# Substitutions in a minibinder against the thioesterase YigI

The target is the medium/long-chain acyl-CoA thioesterase YigI.

Target sequence: MPDHIHPDTIARMTAAFARQGIMQTLGVTIAEVTAGRVTLTLPFRTDLTQHHGFLHAGVVTTVMDSAAGFAAFTLMDDAAEVLTAEFKASFLNPARGDHFRMVGEVVKSGRTLSFAEARAYAVTGDGEVLIATLTATMMAVRNPALRQGA

Starting binder sequence: SDKRARRLIKIARYLVENPDSADFSEKVLGLLIEELESALSKTKNKEIKKALKHLIVQFKDMKEAVRAAH

Modelled complex:
């Protein structure tokens, strides 16, 4: 895995994050960024729960997808935007915790396709529990019309 | 050229002018400051230097506010 980030990648990534309205809606924070690895966090909120009081699987999935995509973005050149081509999420444990950590990590990067994964953890005072995993294929797009349309 | 610095200034201004648009850790704000300082060190354009210096102060204030809220 490359261990370098292109100049101004943090600024470009944070701007992309800021423009992603669902991150604002969900109350997501960018906690950590290194080359090919991004950690996102969000607090537990009752308005984000499913009918048994756990964080909704859709919320977990949304934030895992974003963590994987931003991880891939950190390794892309400054002309590229990232889009998710596909993902698969597996839910392992109930999303019960005080807050949640989603760690996205690039497995293999390429000019057009990047293969990434993410892991979601429920966090309490007693530690953290792995609640879900995601694998994803990310696409680098350099078409101005698509960037305007996206 | 100064094209890269102007893009960075536009991004940084957006973030400062829209503080509710995103939430960043103290650590990530520190990384943003490092990028702004790197751009400042590389430009000879006086207007770009002035803009970057102003933004760096604003981001340092934001970083301190995040730290103080802990």
């Amino acid at each position: 895995m490359p261990d370098h980030i292109h100049p101004d990648t943090i600024a470009r990534m944070t701007a992309a994050f800021a423009r992603q309205g669902i991150m604002q809606t969900l109350g997501v924070t960018i906690a950590e960024v290194t080359a090919g690895r991004v950690t996102l966090t969000l607090p537990f909120r009752t308005d984000l729960t499913q009918h048994h009081g756990f964080l909704h699987a859709g919320v977990v999935t949304t934030v895992m997808d974003s963590a994987a995509g931003f991880a891939a973005f950190t390794l892309m050149d400054d002309a590229a935007e990232v889009l998710t081509a596909e993902f698969k999420a597996s839910f392992l444990n109930p999303a019960r915790g005080d807050h949640f950590r989603m760690v996205g990590e690039v497995v293999k990067s390429g000019r057009t396709l990047s293969f990434a994964e993410a892991r979601a953890y429920a966090v309490t005072g007693d530690g953290e529990v792995l609640i879900a995993t995601l694998t994803a294929t990310m696409m680098a797009v350099r078409n101005p019309a698509l960037r305007q349309g996206a | 050229s100064d094209k890269r610095a102007r893009r960075l200034i536009k991004i940084a201004r957006y973030l400062v002018e829209n503080p509710d648009s995103a939430d960043f850790s103290e650590k990530v704000l520190g990384l943003l400051i490092e990028e702004l300082e790197s751009a400042l060190s590389k430009t000879k354009n006086k207007e770009i230097k002035k803009a970057l210096k102003h933004l760096i102060v604003q981001f340092k204030d934001m970083k301190e506010a995040v730290r103080a809220a802990h």

Nothing here is measured experimentally; structures and binding effects alike are computational predictions.

## R7→E

Q: I am working through a panel of designs and would appreciate your view: does R7→E make the binder stick better?

A: No, predicted binding stays roughly where it was, and the starting design is retained. In the binder's first helix, R7 lies near the like-charged target R12. Glutamate removes that pairing but finds no steady contact of its own.

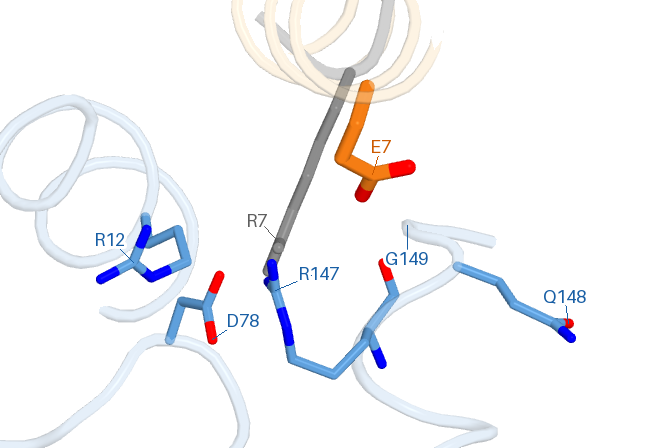
R7→E is shown near target R12 and D78, with the old side chain gray, the new one orange and target residues blue. Each close-up shows one of several predicted models, with close polar atoms joined by dashes; the text counts only contacts that most of the models share.

## V28→E

Q: Is binding impaired by V28→E?

A: Yes, it is predicted to be severely impaired, so valine stays. In the binder's second helix, V28 rests against target I30 and E32. Glutamate would put a negative charge beside a hydrophobic residue and another acid. That is a plausible cause, though the variant cannot be placed reliably on the target.

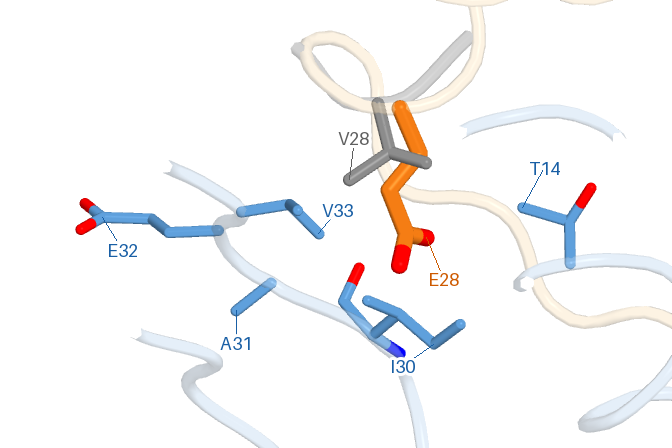
V28→E is overlaid on the earlier design's pose, beside target I30 and E32.

## D20→K

Q: Is the D20→K variant a stronger or weaker binder than the best design so far?

A: Much stronger by prediction, and K20 is carried forward. Either residue in this binder loop only grazes target Q24. Nearby, binder S21 gains a hydrogen bond to target Q24 and binder F24 reaches target F17, while binder A22 leaves target F17 and A18. The benefit may come indirectly, from how the loop settles.

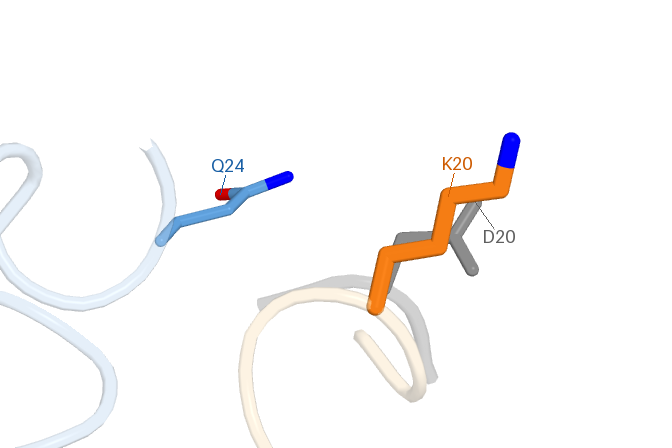
D20→K is shown beside target Q24.

## L8→V

Q: Would the L8→V variant be a stronger or a weaker candidate for binding?

A: Far weaker, the prediction suggests, so leucine stays. In the binder's first helix, L8 lies against target D8, which the shorter valine hardly reaches. Binder L15 also loses target T14, although binder R4 gains a salt bridge to target D78. Leucine's reach and greater preference for helices may both matter.

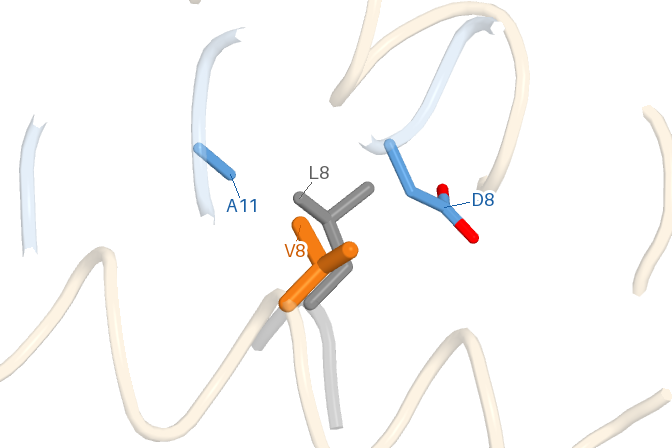
L8→V is shown with target D8 and A11.

## D23→R

Q: In your view, does D23→R make the binder stick better to the target?

A: Yes, it improves predicted binding, and R23 joins K20. This binder loop position keeps its backbone pairing with target I30. It trades a hydrogen bond to target T29 for one to the backbone of target V28, and its packing extends from target T29 to G27 and V28. The longer side chain probably covers this surface better.

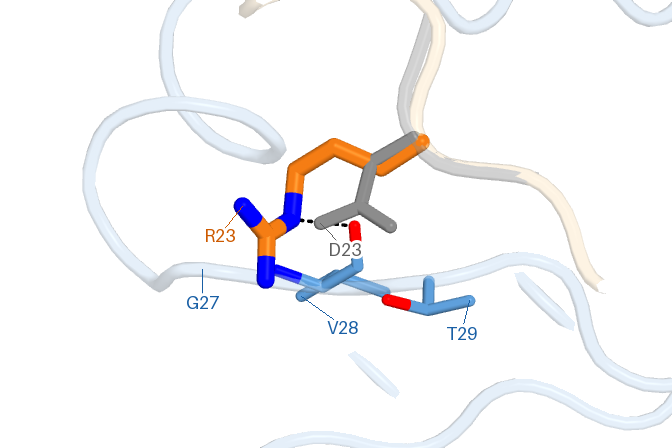
D23→R is shown with target G27, V28 and T29.

## R4→Y

Q: Does R4→Y impair binding?

A: Yes, computed binding falls sharply, and arginine is retained. In the binder's first helix, R4 forms a salt bridge with target D8, whereas tyrosine leans on target P7. Binder R7 takes up a bridge to target D8, apparently without compensating. Binder S21 and R23 also lose hydrogen bonds.

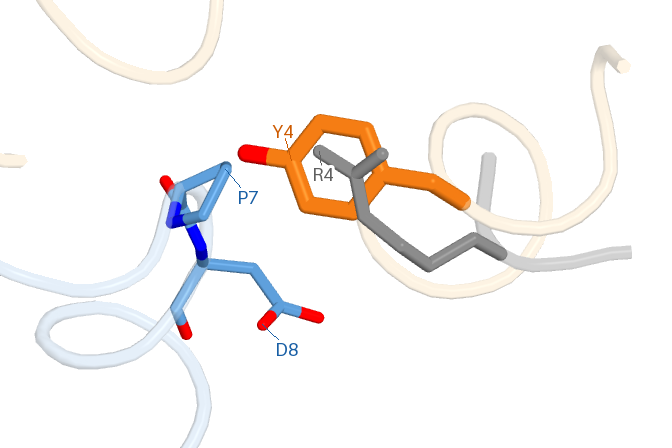
R4→Y is shown with target P7 and D8.

## R4→I

Q: Is the R4→I variant a stronger or weaker binder than the best design so far?

A: Weaker, as modelled, so R4 stays. Isoleucine touches target P7 and D8 but cannot form a salt bridge. Binder R7 again pairs with target D8, while binder Y14, L15 and S21 lose packing. Both substitutions at position 4 suggest that packing does not replace its positive charge.

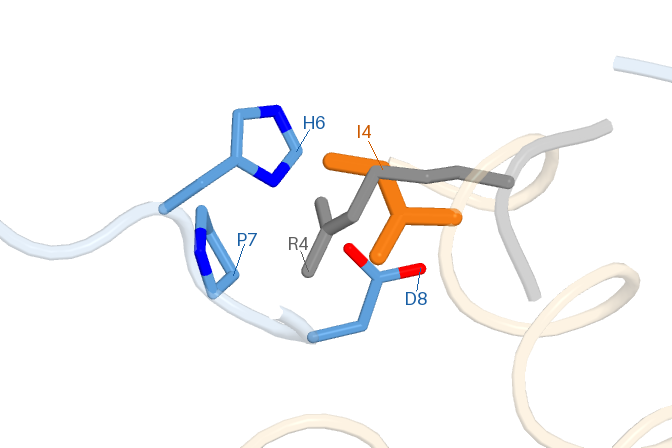
R4→I is shown with target H6, P7 and D8.

## L15→M

Q: Would L15→M give a stronger or a weaker candidate?

A: A much weaker one is predicted, and leucine is kept. In the binder's first helix, L15 meets target T14. Methionine also reaches target A15, but binder R4 loses its salt bridge to target D8, and binder E35 its hydrogen bond to that residue's backbone. The longer side chain may shift how the binder sits.

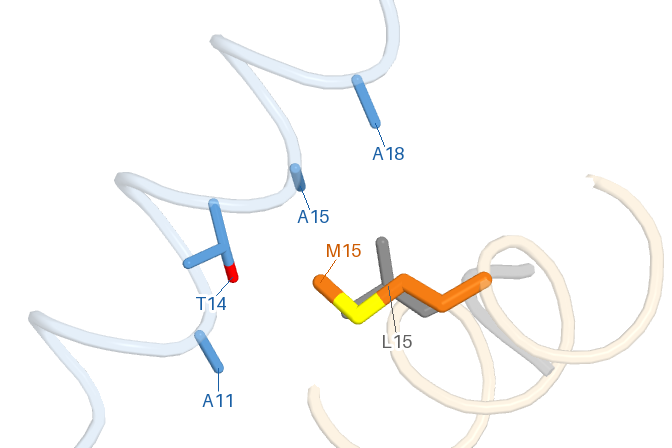
L15→M is shown with target T14 and A15.

## I11→N

Q: I would value your opinion on I11→N: does it make the binder stick better?

A: Yes, modelled binding improves, and N11 is carried forward with K20 and R23. In the binder's first helix, I11 contacts target A11, R12 and A15; asparagine keeps only the alanines. Meanwhile, binder R4 gains contact with target P7 and a salt bridge to target D78, and binder R7 bridges to target D8. The polar substitution may help by letting these arginines settle better.

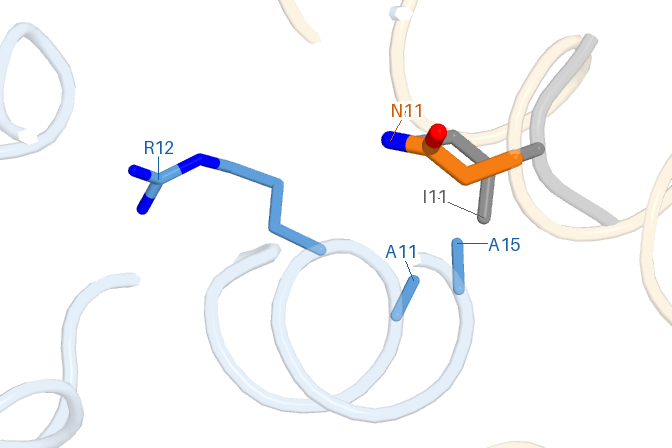
I11→N is shown with target A11, R12 and A15.

## L32→F

Q: Is binding impaired by L32→F?

A: Yes, it is predicted to be impaired, so leucine remains. In the binder's second helix, L32 sits against target I10 and A11. Phenylalanine adds target T14, but binder L15 loses target A15. The ring may be too bulky for this shared space.

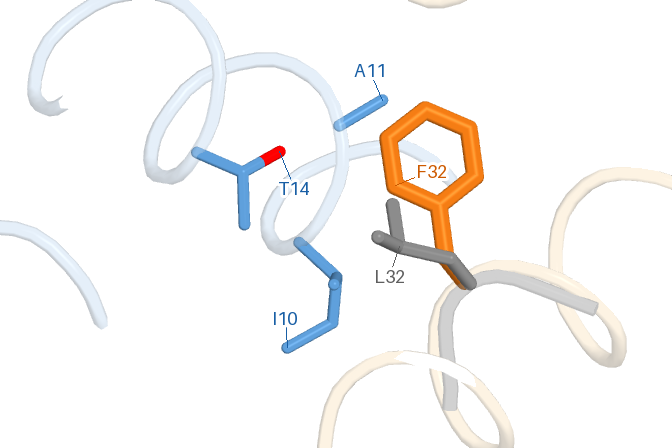
L32→F is shown with target I10, A11 and T14.

## K20→L

Q: Does the K20→L variant bind more strongly or more weakly than the best design so far?

A: Far more weakly by prediction, and lysine stays. Where lysine only skims target Q24, leucine makes a backbone hydrogen bond to it. However, binder A22 returns to target F17 and A18, binder F24 loses target F17, and binder S21 and R23 lose hydrogen bonds. This appears to reverse the loop rearrangement seen with D20→K.

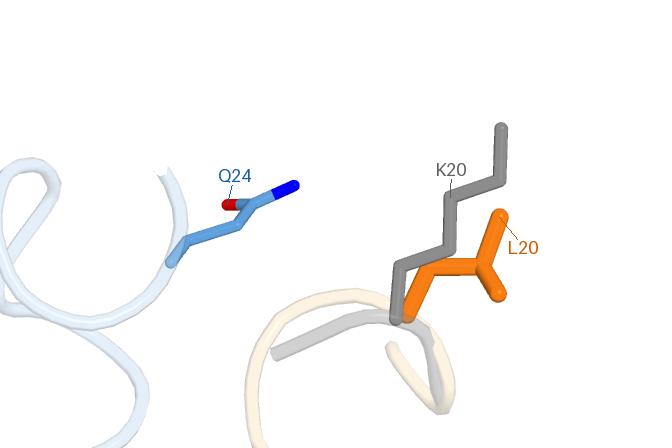
K20→L is shown beside target Q24.

## S21→A

Q: Would the S21→A variant be a stronger or a weaker candidate?

A: Neither; predicted binding seems equivalent, and serine is retained. In the binder loop, alanine keeps the contact with target A18 but gives up the hydrogen bond to target Q24. That bond therefore seems dispensable, and is unlikely to explain the advantage of binder K20.

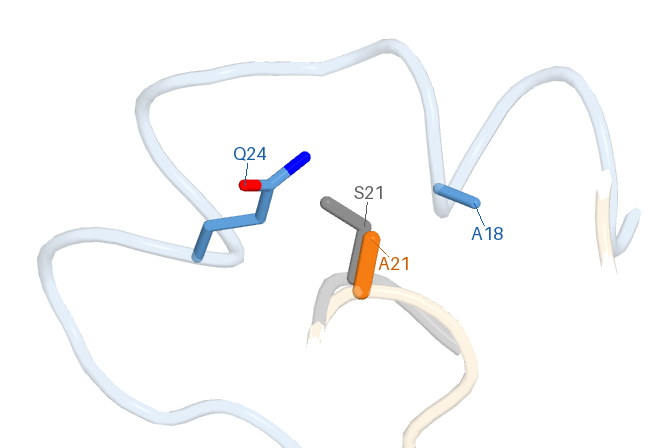
S21→A is shown with target A18 and Q24.

## Y14→R

Q: What is your view of Y14→R: does it make the binder stick better?

A: No, it makes computed binding much worse and is set aside. In the binder's first helix, Y14 lies against target A18 and R19. Arginine loses this packing and brings a positive charge near target R19, probably causing repulsion. Binder R4 and R7 also lose salt bridges.

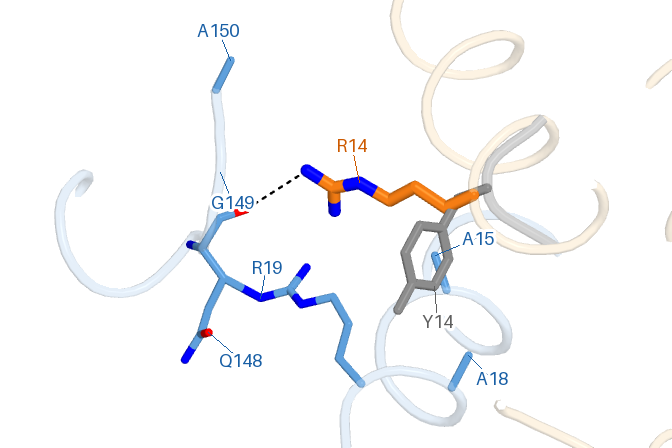
Y14→R is shown with target A15, A18 and R19.

## L31→R

Q: Does L31→R impair binding?

A: Yes, a large loss is predicted, so leucine stays. In the binder's second helix, L31 covers target I10 and V33. Arginine still touches target I10 but exchanges packing against target V33 for a hydrogen bond to its backbone. That bond probably cannot repay the cost of placing a charge on a hydrophobic patch.

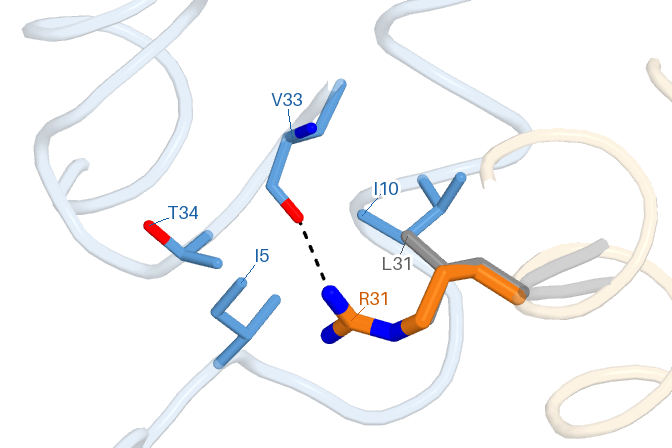
L31→R is shown with target I10 and V33.

## Y14→E

Q: Is the Y14→E variant a stronger or weaker binder than the best design so far?

A: Much weaker, as modelled, and tyrosine is kept. Glutamate still contacts target R19 and adds a salt bridge to it, but loses target A18. Binder R7 also loses its bridge to target D8. Since both charges fare poorly here, tyrosine's broad ring probably matters more than charge pairing.

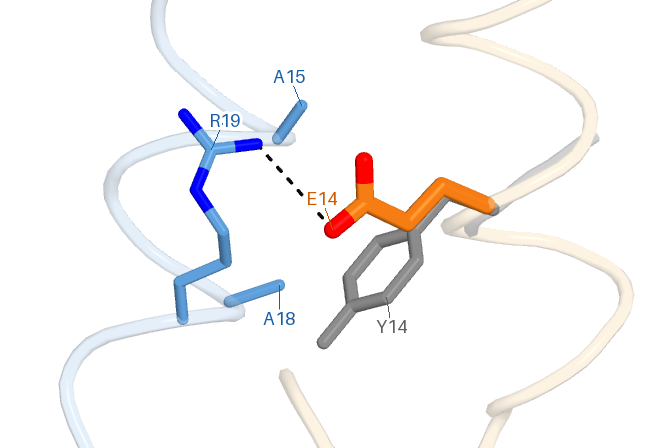
Y14→E is shown with target A15, A18 and R19.

## K20→N

Q: Would K20→N give a stronger or a weaker candidate?

A: Weaker, the prediction suggests, so K20 remains. Like leucine, asparagine replaces a glancing contact with a backbone hydrogen bond to target Q24. Binder A22 again settles onto target F17 and A18, while binder R23 loses its hold on target V28. Of the residues tried here, only lysine seems to favor the alternative loop arrangement.

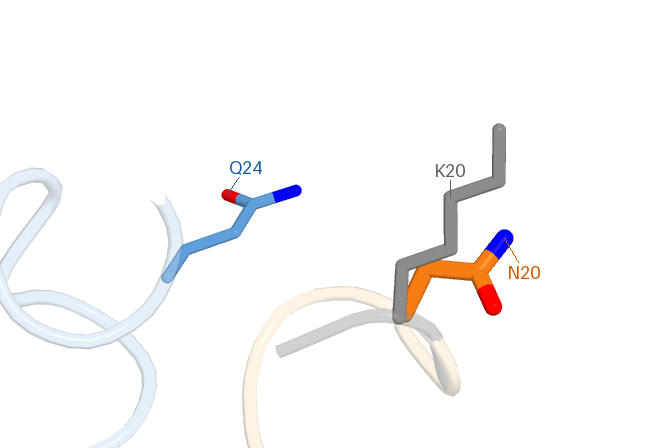
K20→N is shown beside target Q24.

## F24→D

Q: I would appreciate your view on F24→D: does it make the binder stick better?

A: No, predicted binding becomes far worse, and phenylalanine stays. From the binder loop, F24 spans target T14 and F17 on a helix and target I30 on a strand. Aspartate merely brushes target T29 and I30, and binder S21 and R23 lose hydrogen bonds. A small, charged side chain presumably cannot fill this largely hydrophobic site.

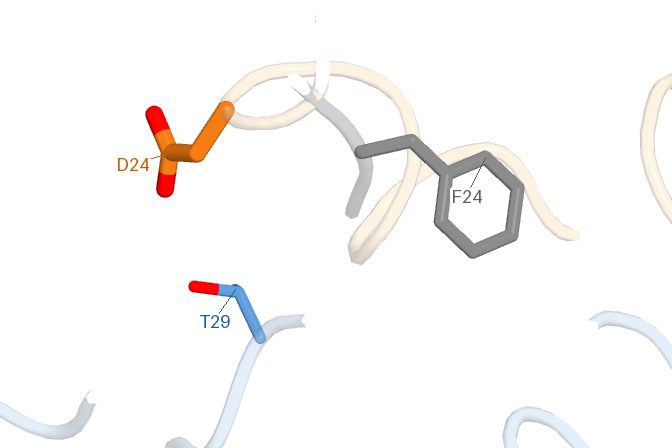
F24→D is shown near target T29, with the earlier binder overlaid on the new pose.

## E35→N

Q: Is binding impaired by E35→N?

A: Yes, computed binding is impaired, so glutamate is retained. In the binder's second helix, E35 touches target D8 and I10 and hydrogen-bonds to the backbone of target T9, I10 and A11. These residues begin a helix, where exposed backbone NH groups typically welcome a negative charge. Asparagine bonds to the backbone of target P7 instead, probably lacking the reach and charge to cap the helix. Binder R4 and L8 also lose packing.

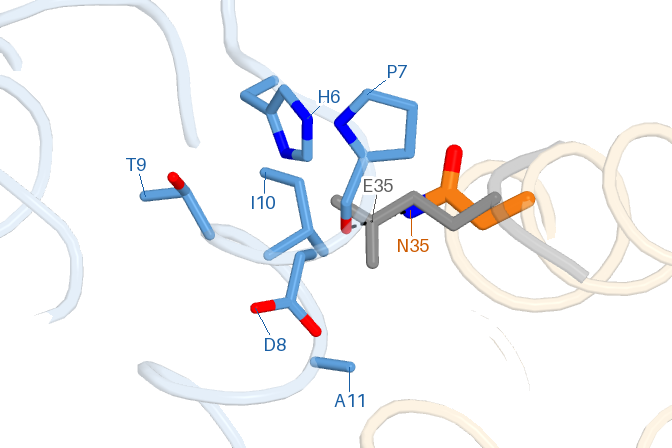
E35→N is shown with target P7, T9, I10 and A11.

## The best design overall

The best design carries I11→N + D20→K + D23→R. It is predicted to bind far better than the starting design, and its interface is modelled with confidence.

Final binder sequence: SDKRARRLIKNARYLVENPKSARFSEKVLGLLIEELESALSKTKNKEIKKALKHLIVQFKDMKEAVRAAH

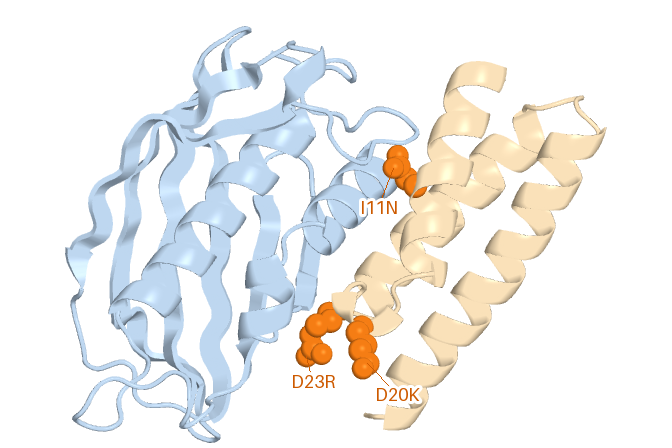
The whole final complex is shown with the target pale blue, the binder pale orange and the side chains that differ from the start as orange spheres.

## What this target wants from a binder

The predictions favor a closely fitted hydrophobic center, with binder F24, V28, L31 and L32 covering the surface around target I10, T14, F17, I30 and V33. On the binder's first helix, they favor leucines at 8 and 15 and tyrosine's ring at 14, against target A18 and R19.

Around this center, they favor well-placed charges: binder R4 pairing with target D8 and D78, and binder E35 capping the target helix that begins at T9. In the binder loop, arginine at 23 suits target G27 to T29, and lysine at 20 appears to help indirectly. The backbones of binder R23 and S25 pair with that of target I30. Asparagine is preferred to isoleucine at binder position 11, while R7→E and S21→A are tolerated in the designs where they are tried.

The predictions argue against the charged replacements tried at binder positions 14, 24, 28 and 31, against removing the charge at 4, 20 or 35, and against reshaping the leucines at 8, 15 and 32. An added contact is best judged together with what the rest of the modelled interface gives up for it.